The target is a putative pre-16S rRNA nuclease from the Microgenomates group.

Target sequence: MKQYLCIDYGTVRVGTAMNIETFAEPLAVFPTDRATENIQALIQTRKVDVVLIGIPDGRIAEQARMFLSTLQSFSYTHPVKWVEVDESLSSVEAHRMKKMKRGDKKIDAIAAALLLQEYLDTLPKD

Starting minibinder: HLSPEEERRARNRKRVKILFKQMAATLRMIALLKKVRSESSSGSNRENLKELIEAQKRRYIGYAEEAASLMQ

Here is the predicted structure of the unmutated complex.
């Protein structure tokens, strides 16, 4: 099974999740202004094969794509595939997480895990 | 050396192991959602988290039903 990293981009915090086999687990949450460095390190040290990023609707989409472009500009010792996920295609569960007030940082990582799980569920079963 | 029936049983055992791991992961997510819900003072967040917990329970049941069917 390939290693997937899912990024839930926000203007204040960025949530992350990774797969264990076919299921998604919340991973870490970073302040957005320090997230590119930390996520670059995750991609490198965890040998991430596929990076997913949820692209929100509206005004934040450009910021999320700029964030993605910065991550793509780094050099990695292994191939990385980049996938944009349209959040309008997300499950009711992932959408529900997006509406919640974000007082607990765990909510950001849970949101990334729900988005990742939805993506993993679309992959062919072996 | 393996017959078609033996190959099917071996595939089923492998799938059942994966399903048990998926069930365990679902229980961990339910526990995490319950913890976050217990700490939330927002009525709308608490209702959203309740619905997420129920969705995870449905996933768990689906995995368990598939595992049971493969173990027959």
């Amino acid at each position: 099974m390939k290693q997937y990293l899912c990024i839930d981009y926000g203007t204040v915090r960025v949530g992350t999740a990774m797969n264990i086999e076919t299921f998604a687990e919340p991973l870490a949450v970073f302040p957005t202004d320090r997230a590119t460095e930390n996520i670059q390190a995750l991609i490198q040290t965890r040998k991430v094969d596929v990076v997913l990023i949820g692209i929100p609707d509206g005004r934040i989409a450009e910021q999320a794509r700029m964030f993605l472009s910065t991550l793509q500009s780094f050099s990695y010792t292994h191939p990385v595939k980049w996938v944009e996920v349209d959040e309008s295609l997300s499950s009711v569960e992932a959408h529900r997480m997006k509406k919640m007030k974000r007082g607990d940082k765990k909510i950001d990582a849970i949101a990334a895990a729900l988005l990742l799980q939805e993506y993993l569920d679309t992959l062919p079963k072996d | 050396h393996l017959s078609p029936e033996e190959e099917r049983r071996a595939r089923n055992r492998k799938r059942v192991k994966i399903l048990f791991k998926q069930m365990a992961a679902t229980l961990r997510m339910i526990a995490l959602l319950k913890k976050v819900r217990s700490e939330s003072s927002s009525g709308s967040n608490r209702e959203n988290l309740k619905e997420l917990i129920e969705a995870q329970k449905r996933r768990y049941i689906g995995y368990a039903e598939e595992a049971a069917s493969l173990m027959q």

Each effect reported here rests on a computer's assessment of a modelled complex, and neither structures nor outcomes are measured.

The first mutant has lysine in place of Ser41 and aspartate in place of Ser42, in the loop between the binder's helices. Ser41 has no stable contact, and Ser42 only grazes target Lys101. Predicted affinity rises, and this becomes the template, the design on which further mutations are made. Asp42 forms a salt bridge with Lys101, and binder Glu39 gains one with target Lys106. Lys41 makes no lasting contact, so charge pairing is the likelier cause, although neither mutation is tested alone.

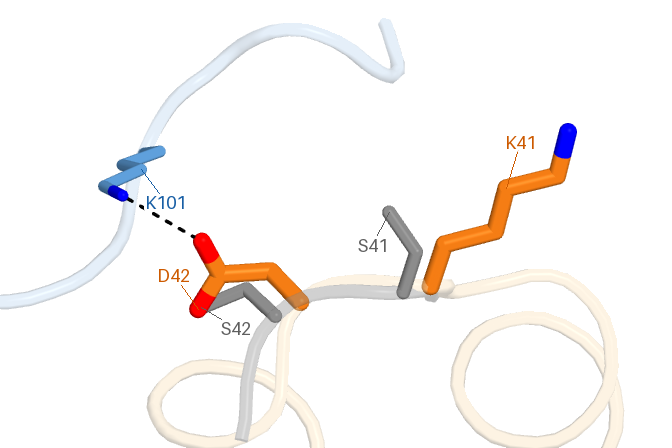
Lysine in place of Ser41 and aspartate in place of Ser42 near target Lys101, with old side chains gray, new ones orange and target residues blue. The close-ups each come from a single predicted structure, whose polar contacts are dashed; the discussion ignores those that don't recur across predictions.

Next, isoleucine goes in place of Val36, which rests against target Lys106 and Ile107, and tyrosine in place of Leu52, which lies on target Glu93, Arg96 and Met97. Predicted affinity is essentially unchanged, and the template stays. The binder adopts a different pose in which neither new residue holds a contact, so the tie says little about their fit at the original site.

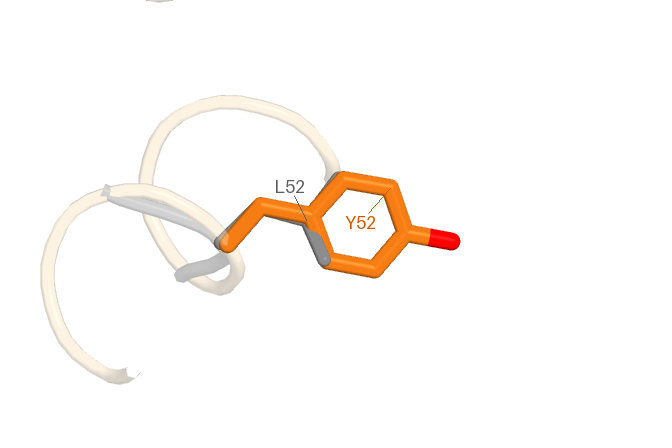
Tyrosine in place of Leu52, with the earlier binder superimposed on the mutant's pose.

Tyrosine in place of Arg28 is paired with valine in place of Leu52. Arg28 forms a salt bridge with target Glu25, while Leu52 covers target Glu93, Arg96 and Met97. Predicted affinity falls, and the pair is dropped. Val52 keeps those neighbors, but Tyr28 finds no steady partner, which suggests that the lost salt bridge contributes.

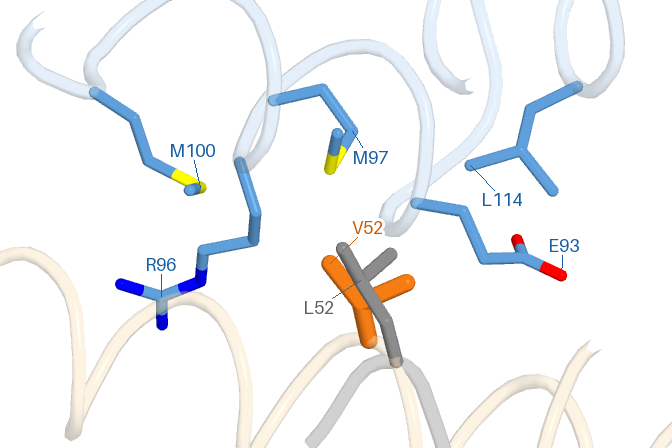
Valine in place of Leu52, with target Glu93, Arg96, Met97, Met100 and Leu114.

Another mutant carries threonine in place of Tyr63, a second-helix residue that just brushes target Gln117 and Asp121. Here predicted affinity falls, leaving the template as it is. Thr63 makes no stable contact, and binder Arg15 and Lys21 stop packing against target Lys125 and Glu21, respectively. The ring may help seat the binder more than its light contacts imply.

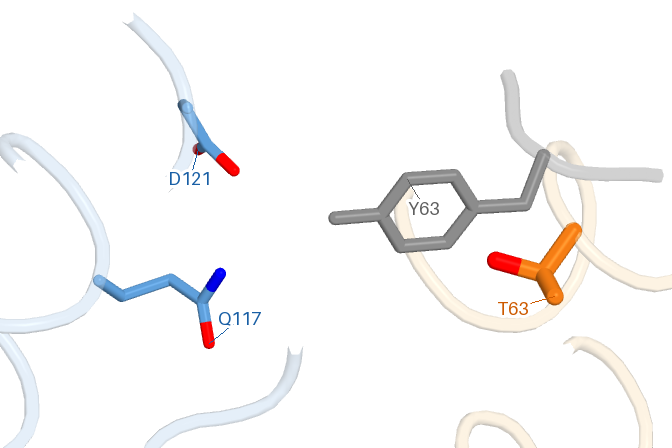
Threonine in place of Tyr63, with target Gln117 and Asp121.

Tryptophan is then put in place of Ala25, which sits in the first helix against target Phe23. Predicted affinity falls sharply, and alanine is retained. Trp25 touches target Phe23 and Gln117 and hydrogen bonds to the backbone of target Ala24. Despite these added contacts, the indole is probably too bulky where the helix passes close to the target.

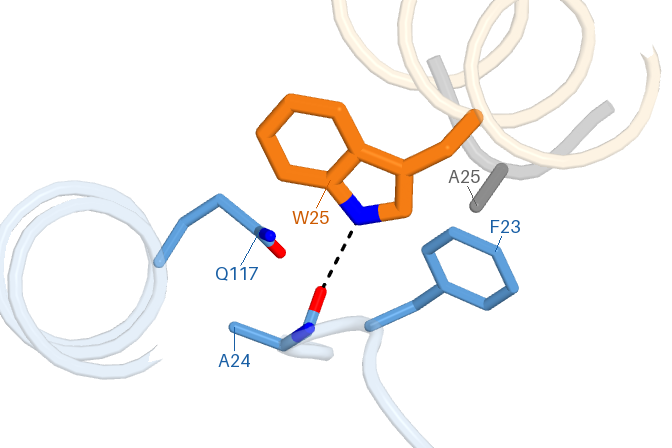
Tryptophan in place of Ala25, with target Phe23, Ala24 and Gln117.

The following mutant has phenylalanine in place of Asn48, which lies against target Arg96 and Met100 from the second helix. With this mutation predicted affinity rises, giving a new template. The ring also reaches target Glu93 and Met97, plausibly burying more methionine surface and more of the charged residues' aliphatic stems. The pose shifts too, bringing binder Ile18 to target Glu21 and binder Gln22 to target Ile20, so the benefit may not be purely local.

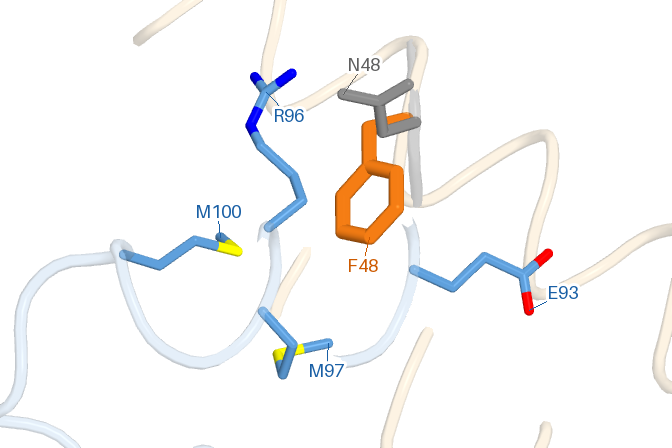
Phenylalanine in place of Asn48, with target Glu93, Arg96, Met97 and Met100, the earlier binder superimposed on the mutant's pose.

Phenylalanine in place of Leu32 comes together with lysine in place of Glu39. Leu32 nestles among target Pro26, Lys106 and Ile110, and Glu39 pairs with target Lys106 while lying near the like-charged Asp104. Predicted affinity falls steeply, and neither mutation is kept. The binder takes up another pose, with both new residues out of steady contact. Crowding by the ring or repulsion between the lysines could be responsible.

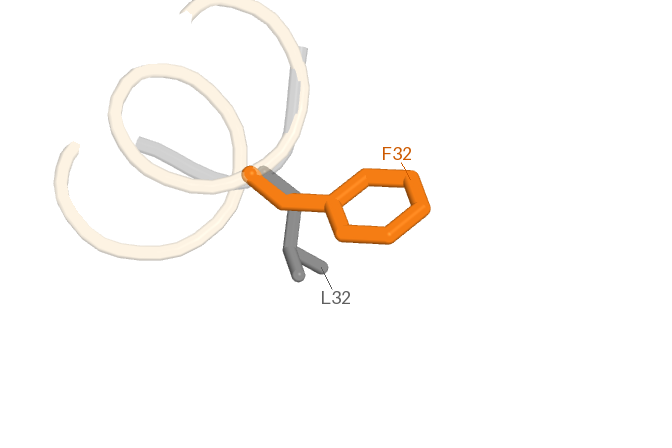
Phenylalanine in place of Leu32, with the earlier binder superimposed on the mutant's pose.

Glycine in place of Phe48 is combined with tyrosine in place of Leu52. In the template, Phe48 spans target Glu93, Arg96, Met97 and Met100, and Leu52 meets target Glu93 and Leu114. A large fall in predicted affinity follows, and the template stands. The binder docks differently, and neither position keeps a contact. Glycine removes a packing side chain and tends to destabilize helices, though the tyrosine may share the blame.

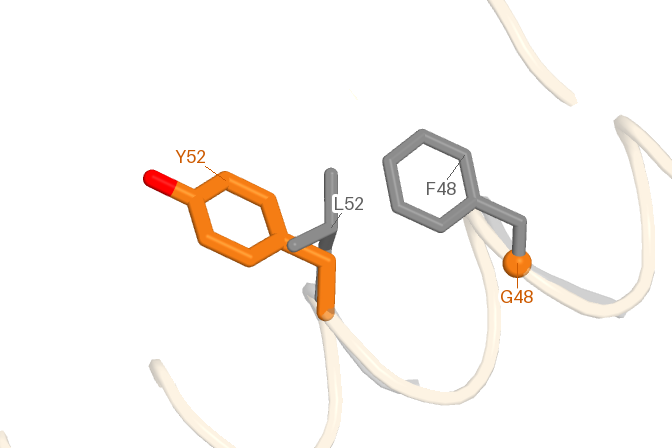
Glycine in place of Phe48 and tyrosine in place of Leu52, with the earlier binder superimposed on the mutant's pose.

The next mutation is glutamate in place of Ser44, a second-helix residue that hydrogen bonds to target Arg96. Predicted affinity falls markedly, so serine stays. Glu44 forms a salt bridge with target Lys99 instead, and the pose shifts, separating binder Ile18 from target Glu21 and binder Gln22 from target Ile20. The new charge pair may come at the cost of a poorer overall fit.

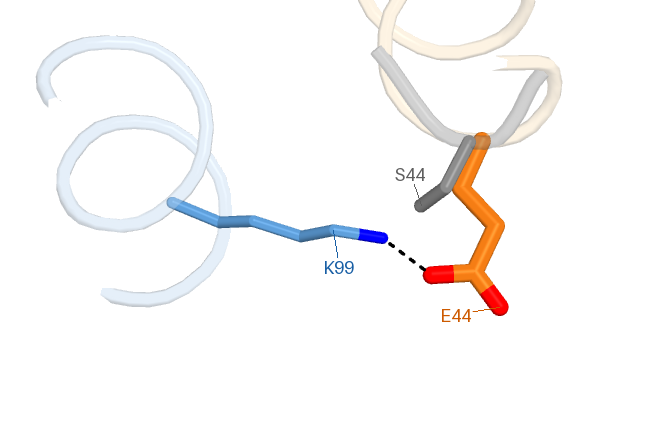
Glutamate in place of Ser44, with target Lys99, the earlier binder superimposed on the mutant's pose.

Glutamate in place of Ser44 appears again, now with lysine in place of Ala25. The serine bonds to target Arg96, and the alanine lies against target Phe23 and Glu25. Predicted affinity falls a long way, and the mutant is discarded. No reliable binding arrangement emerges, so contacts cannot be assigned. Because Glu44 is already damaging alone, the effect of Lys25 remains unknown.

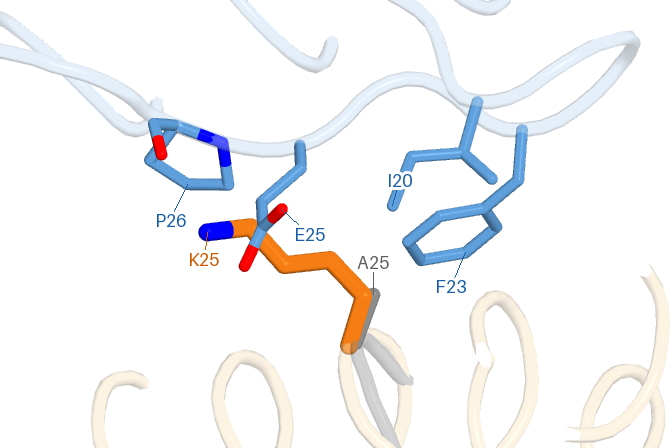
Lysine in place of Ala25, superimposed on the template's pose, with target Ile20, Phe23, Glu25 and Pro26.

A further mutant has glutamine in place of Arg15 and proline in place of Ala24, first-helix positions with no stable target contact in the template. Predicted affinity rises, and both are carried forward. The new residues also lack steady contacts, but binder Lys21 regains a salt bridge with target Glu21, and binder Gln22 trades target Ile20 for Glu21 and the Thr22 backbone. Proline usually disrupts helices and might reshape this one usefully, but the contacts do not establish a cause.

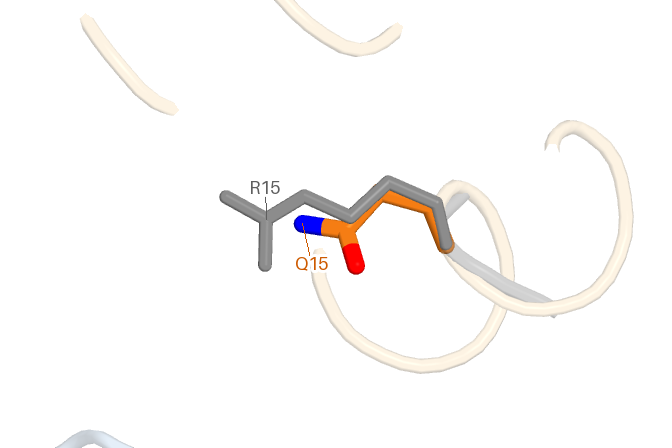
Glutamine in place of Arg15, with the earlier binder superimposed on the mutant's pose.

Tryptophan in place of Gln22 is tested with phenylalanine in place of Leu33. Gln22 lies along target Glu21, Thr22 and Phe23, hydrogen bonding to the Thr22 side chain and the backbone of Thr22 and Phe23. Leu33 touches target Ile110. For this pair predicted affinity falls, and the template is unchanged. Phe33 still meets Ile110, while Trp22 covers the same stretch but bonds only to the backbone of target Ile20. The salt bridges from binder Lys21 to target Glu21 and from binder Arg59 to target Asp121 also vanish. Added bulk seems a poor exchange for these polar contacts.

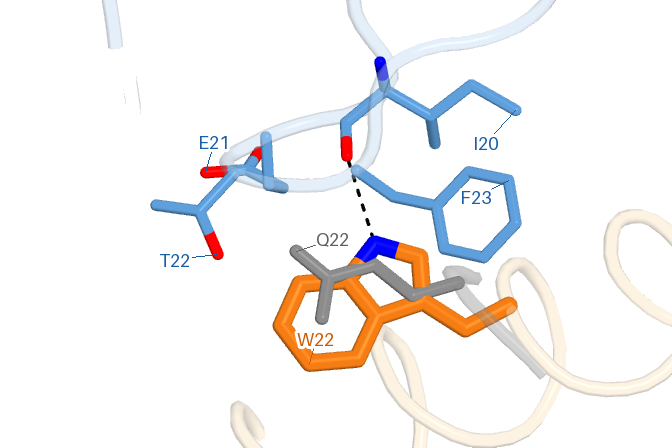
Tryptophan in place of Gln22, with target Ile20, Glu21, Thr22 and Phe23.

Glutamate is next put in place of Phe48, whose ring lies across target Glu93, Arg96, Met97 and Met100. Predicted affinity falls heavily, and the mutation is not adopted. Glu48 forms a salt bridge with Arg96 and still touches Met100, but loses Glu93 and Met97. A negative charge is probably costly beside the methionines and the acidic Glu93, even with an arginine to pair with.

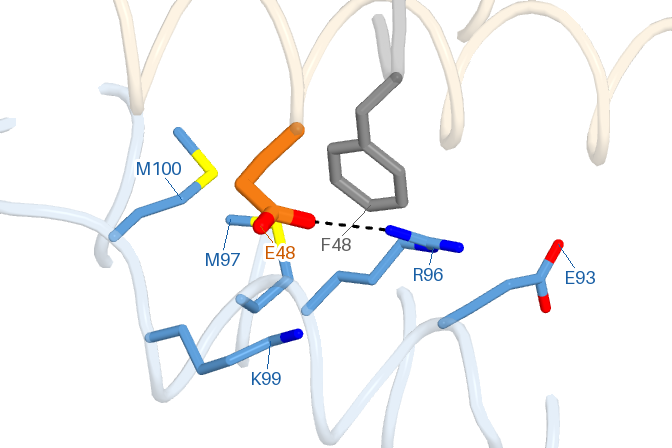
Glutamate in place of Phe48, with target Glu93, Arg96, Met97, Lys99 and Met100.

Tyrosine in place of Arg28, the salt-bridge partner of target Glu25, is now examined alone. Predicted affinity falls, and arginine remains. Tyr28 only skims target Pro26, and new packing of binder Met29 on target Ile110 and Leu114 does not compensate. This supports a role for the charge pair and could account for the earlier loss alongside Val52.

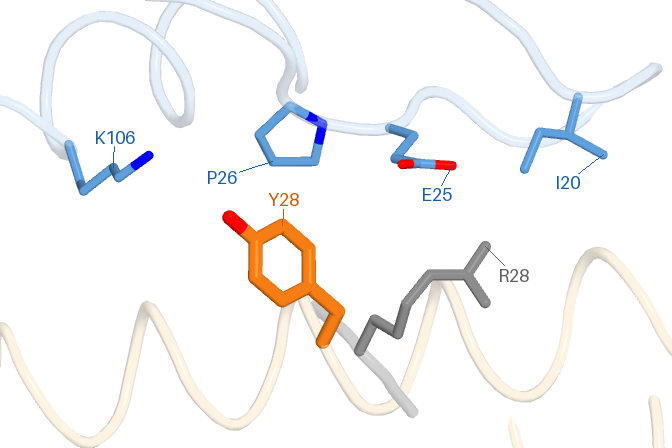
Tyrosine in place of Arg28, with target Ile20, Glu25, Pro26 and Lys106.

Another single mutation is glutamine in place of Glu39, which in this template sits near the like charge of target Asp104. The result is a steep fall in predicted affinity, so glutamate is kept. The binder moves to a different pose, leaving Gln39 without a steady partner. Relief of repulsion does not help, perhaps because the acid is also attracted to target Lys106, as in earlier templates. The loss with Lys39 fits this reading.

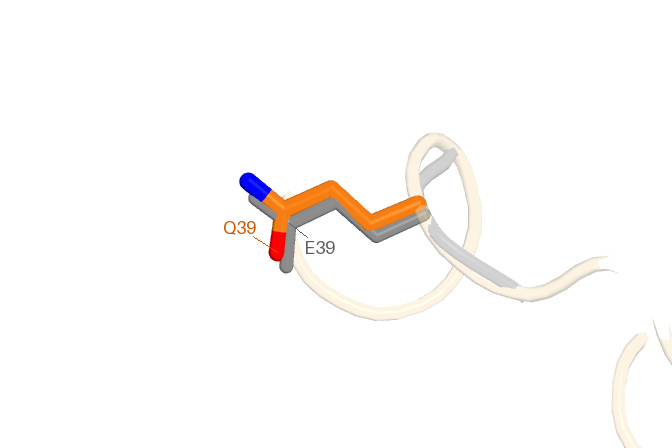
Glutamine in place of Glu39, with the earlier binder superimposed on the mutant's pose.

Leucine in place of Ile18 accompanies arginine in place of Lys21. Both original residues lie against target Glu21, the lysine through a salt bridge. Predicted affinity holds about level, and the template is retained. Leu18 and Arg21 reproduce those contacts, suggesting that chemical character matters more here than exact shape.

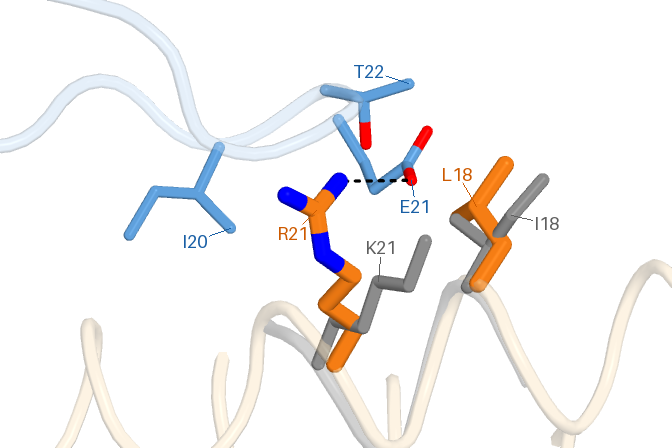
Leucine in place of Ile18 and arginine in place of Lys21, with target Ile20, Glu21 and Thr22.

Asparagine is placed at two sites, in place of Gln22 and in place of Phe48, the latter a return to the starting residue. Gln22 hydrogen bonds to target Thr22 and Phe23 and touches Glu21, while Phe48 covers target Glu93, Arg96, Met97 and Met100. Predicted affinity rises, and this mutant becomes the template. Asn22 bonds to the side chain and backbone of Thr22 and rests on Phe23, and Asn48 keeps only Arg96 and Met100. Binder Asp42 regains its salt bridge with target Lys101, and binder Asn45 bonds to that residue's backbone, although binder Ser44 lets go of Arg96. Better seating around Lys101 may outweigh the ring's packing, but the two mutations cannot be credited separately.

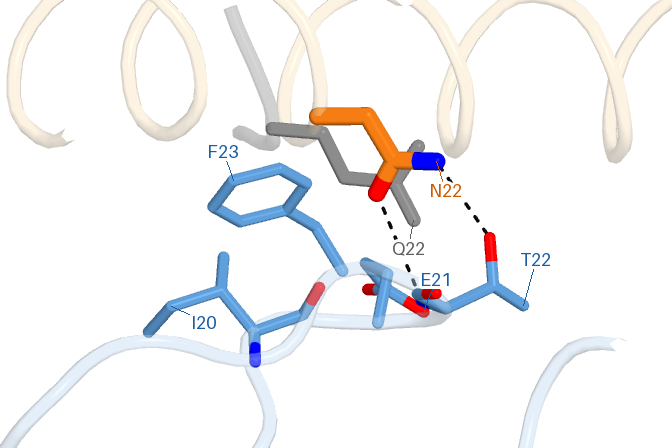
Asparagine in place of Gln22, with target Ile20, Glu21, Thr22 and Phe23.

This last template is the best design overall, with a confidently modelled interface and a predicted affinity far above that of the start. It differs from the start by Gln15, Asn22, Pro24, Lys41 and Asp42.

Final minibinder: HLSPEEERRARNRKQVKILFKNMPATLRMIALLKKVRSESKDGSNRENLKELIEAQKRRYIGYAEEAASLMQ

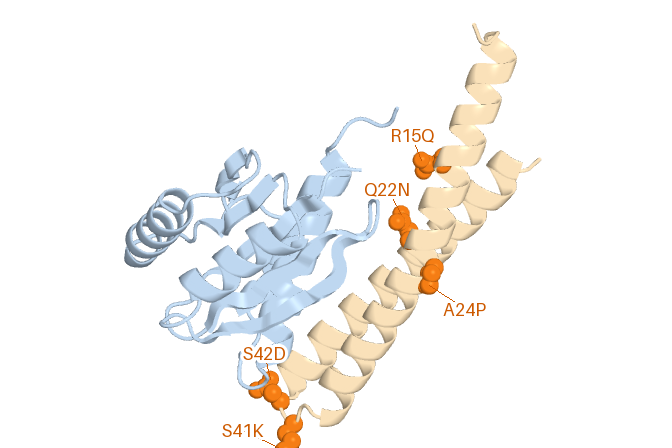
The final complex, with the target pale blue, the binder pale orange and the side chains that differ from the start shown as orange spheres.

On this target, the predictions favor a nonpolar core bordered by complementary charges. Binder Met29, Leu32, Leu33 and Val36 cover target Phe23, Pro26, Ile107 and Ile110, while binder Leu49 and Leu52 meet target Met100 and Leu114, respectively. These assignments rest mainly on the modelled structure, as none of these positions is mutated alone. Target Phe23 is best approached with a small residue at binder position 25 and tyrosine at 63, and target Thr22 with an amide at 22. Binder position 48, facing target Arg96 and Met100, accepts uncharged asparagine or phenylalanine, depending on context.

Around this core, the models favor basic binder residues at 21, 28 and 59, opposite target Glu21, Glu25 and Asp121, and acidic ones at 39 and 42, opposite target Lys106 and Lys101. They disfavor tryptophan at binder position 25, glutamate at 44 or 48, and loss of the charge at 28 or 39. An added salt bridge or a larger contact surface does not by itself ensure higher predicted affinity.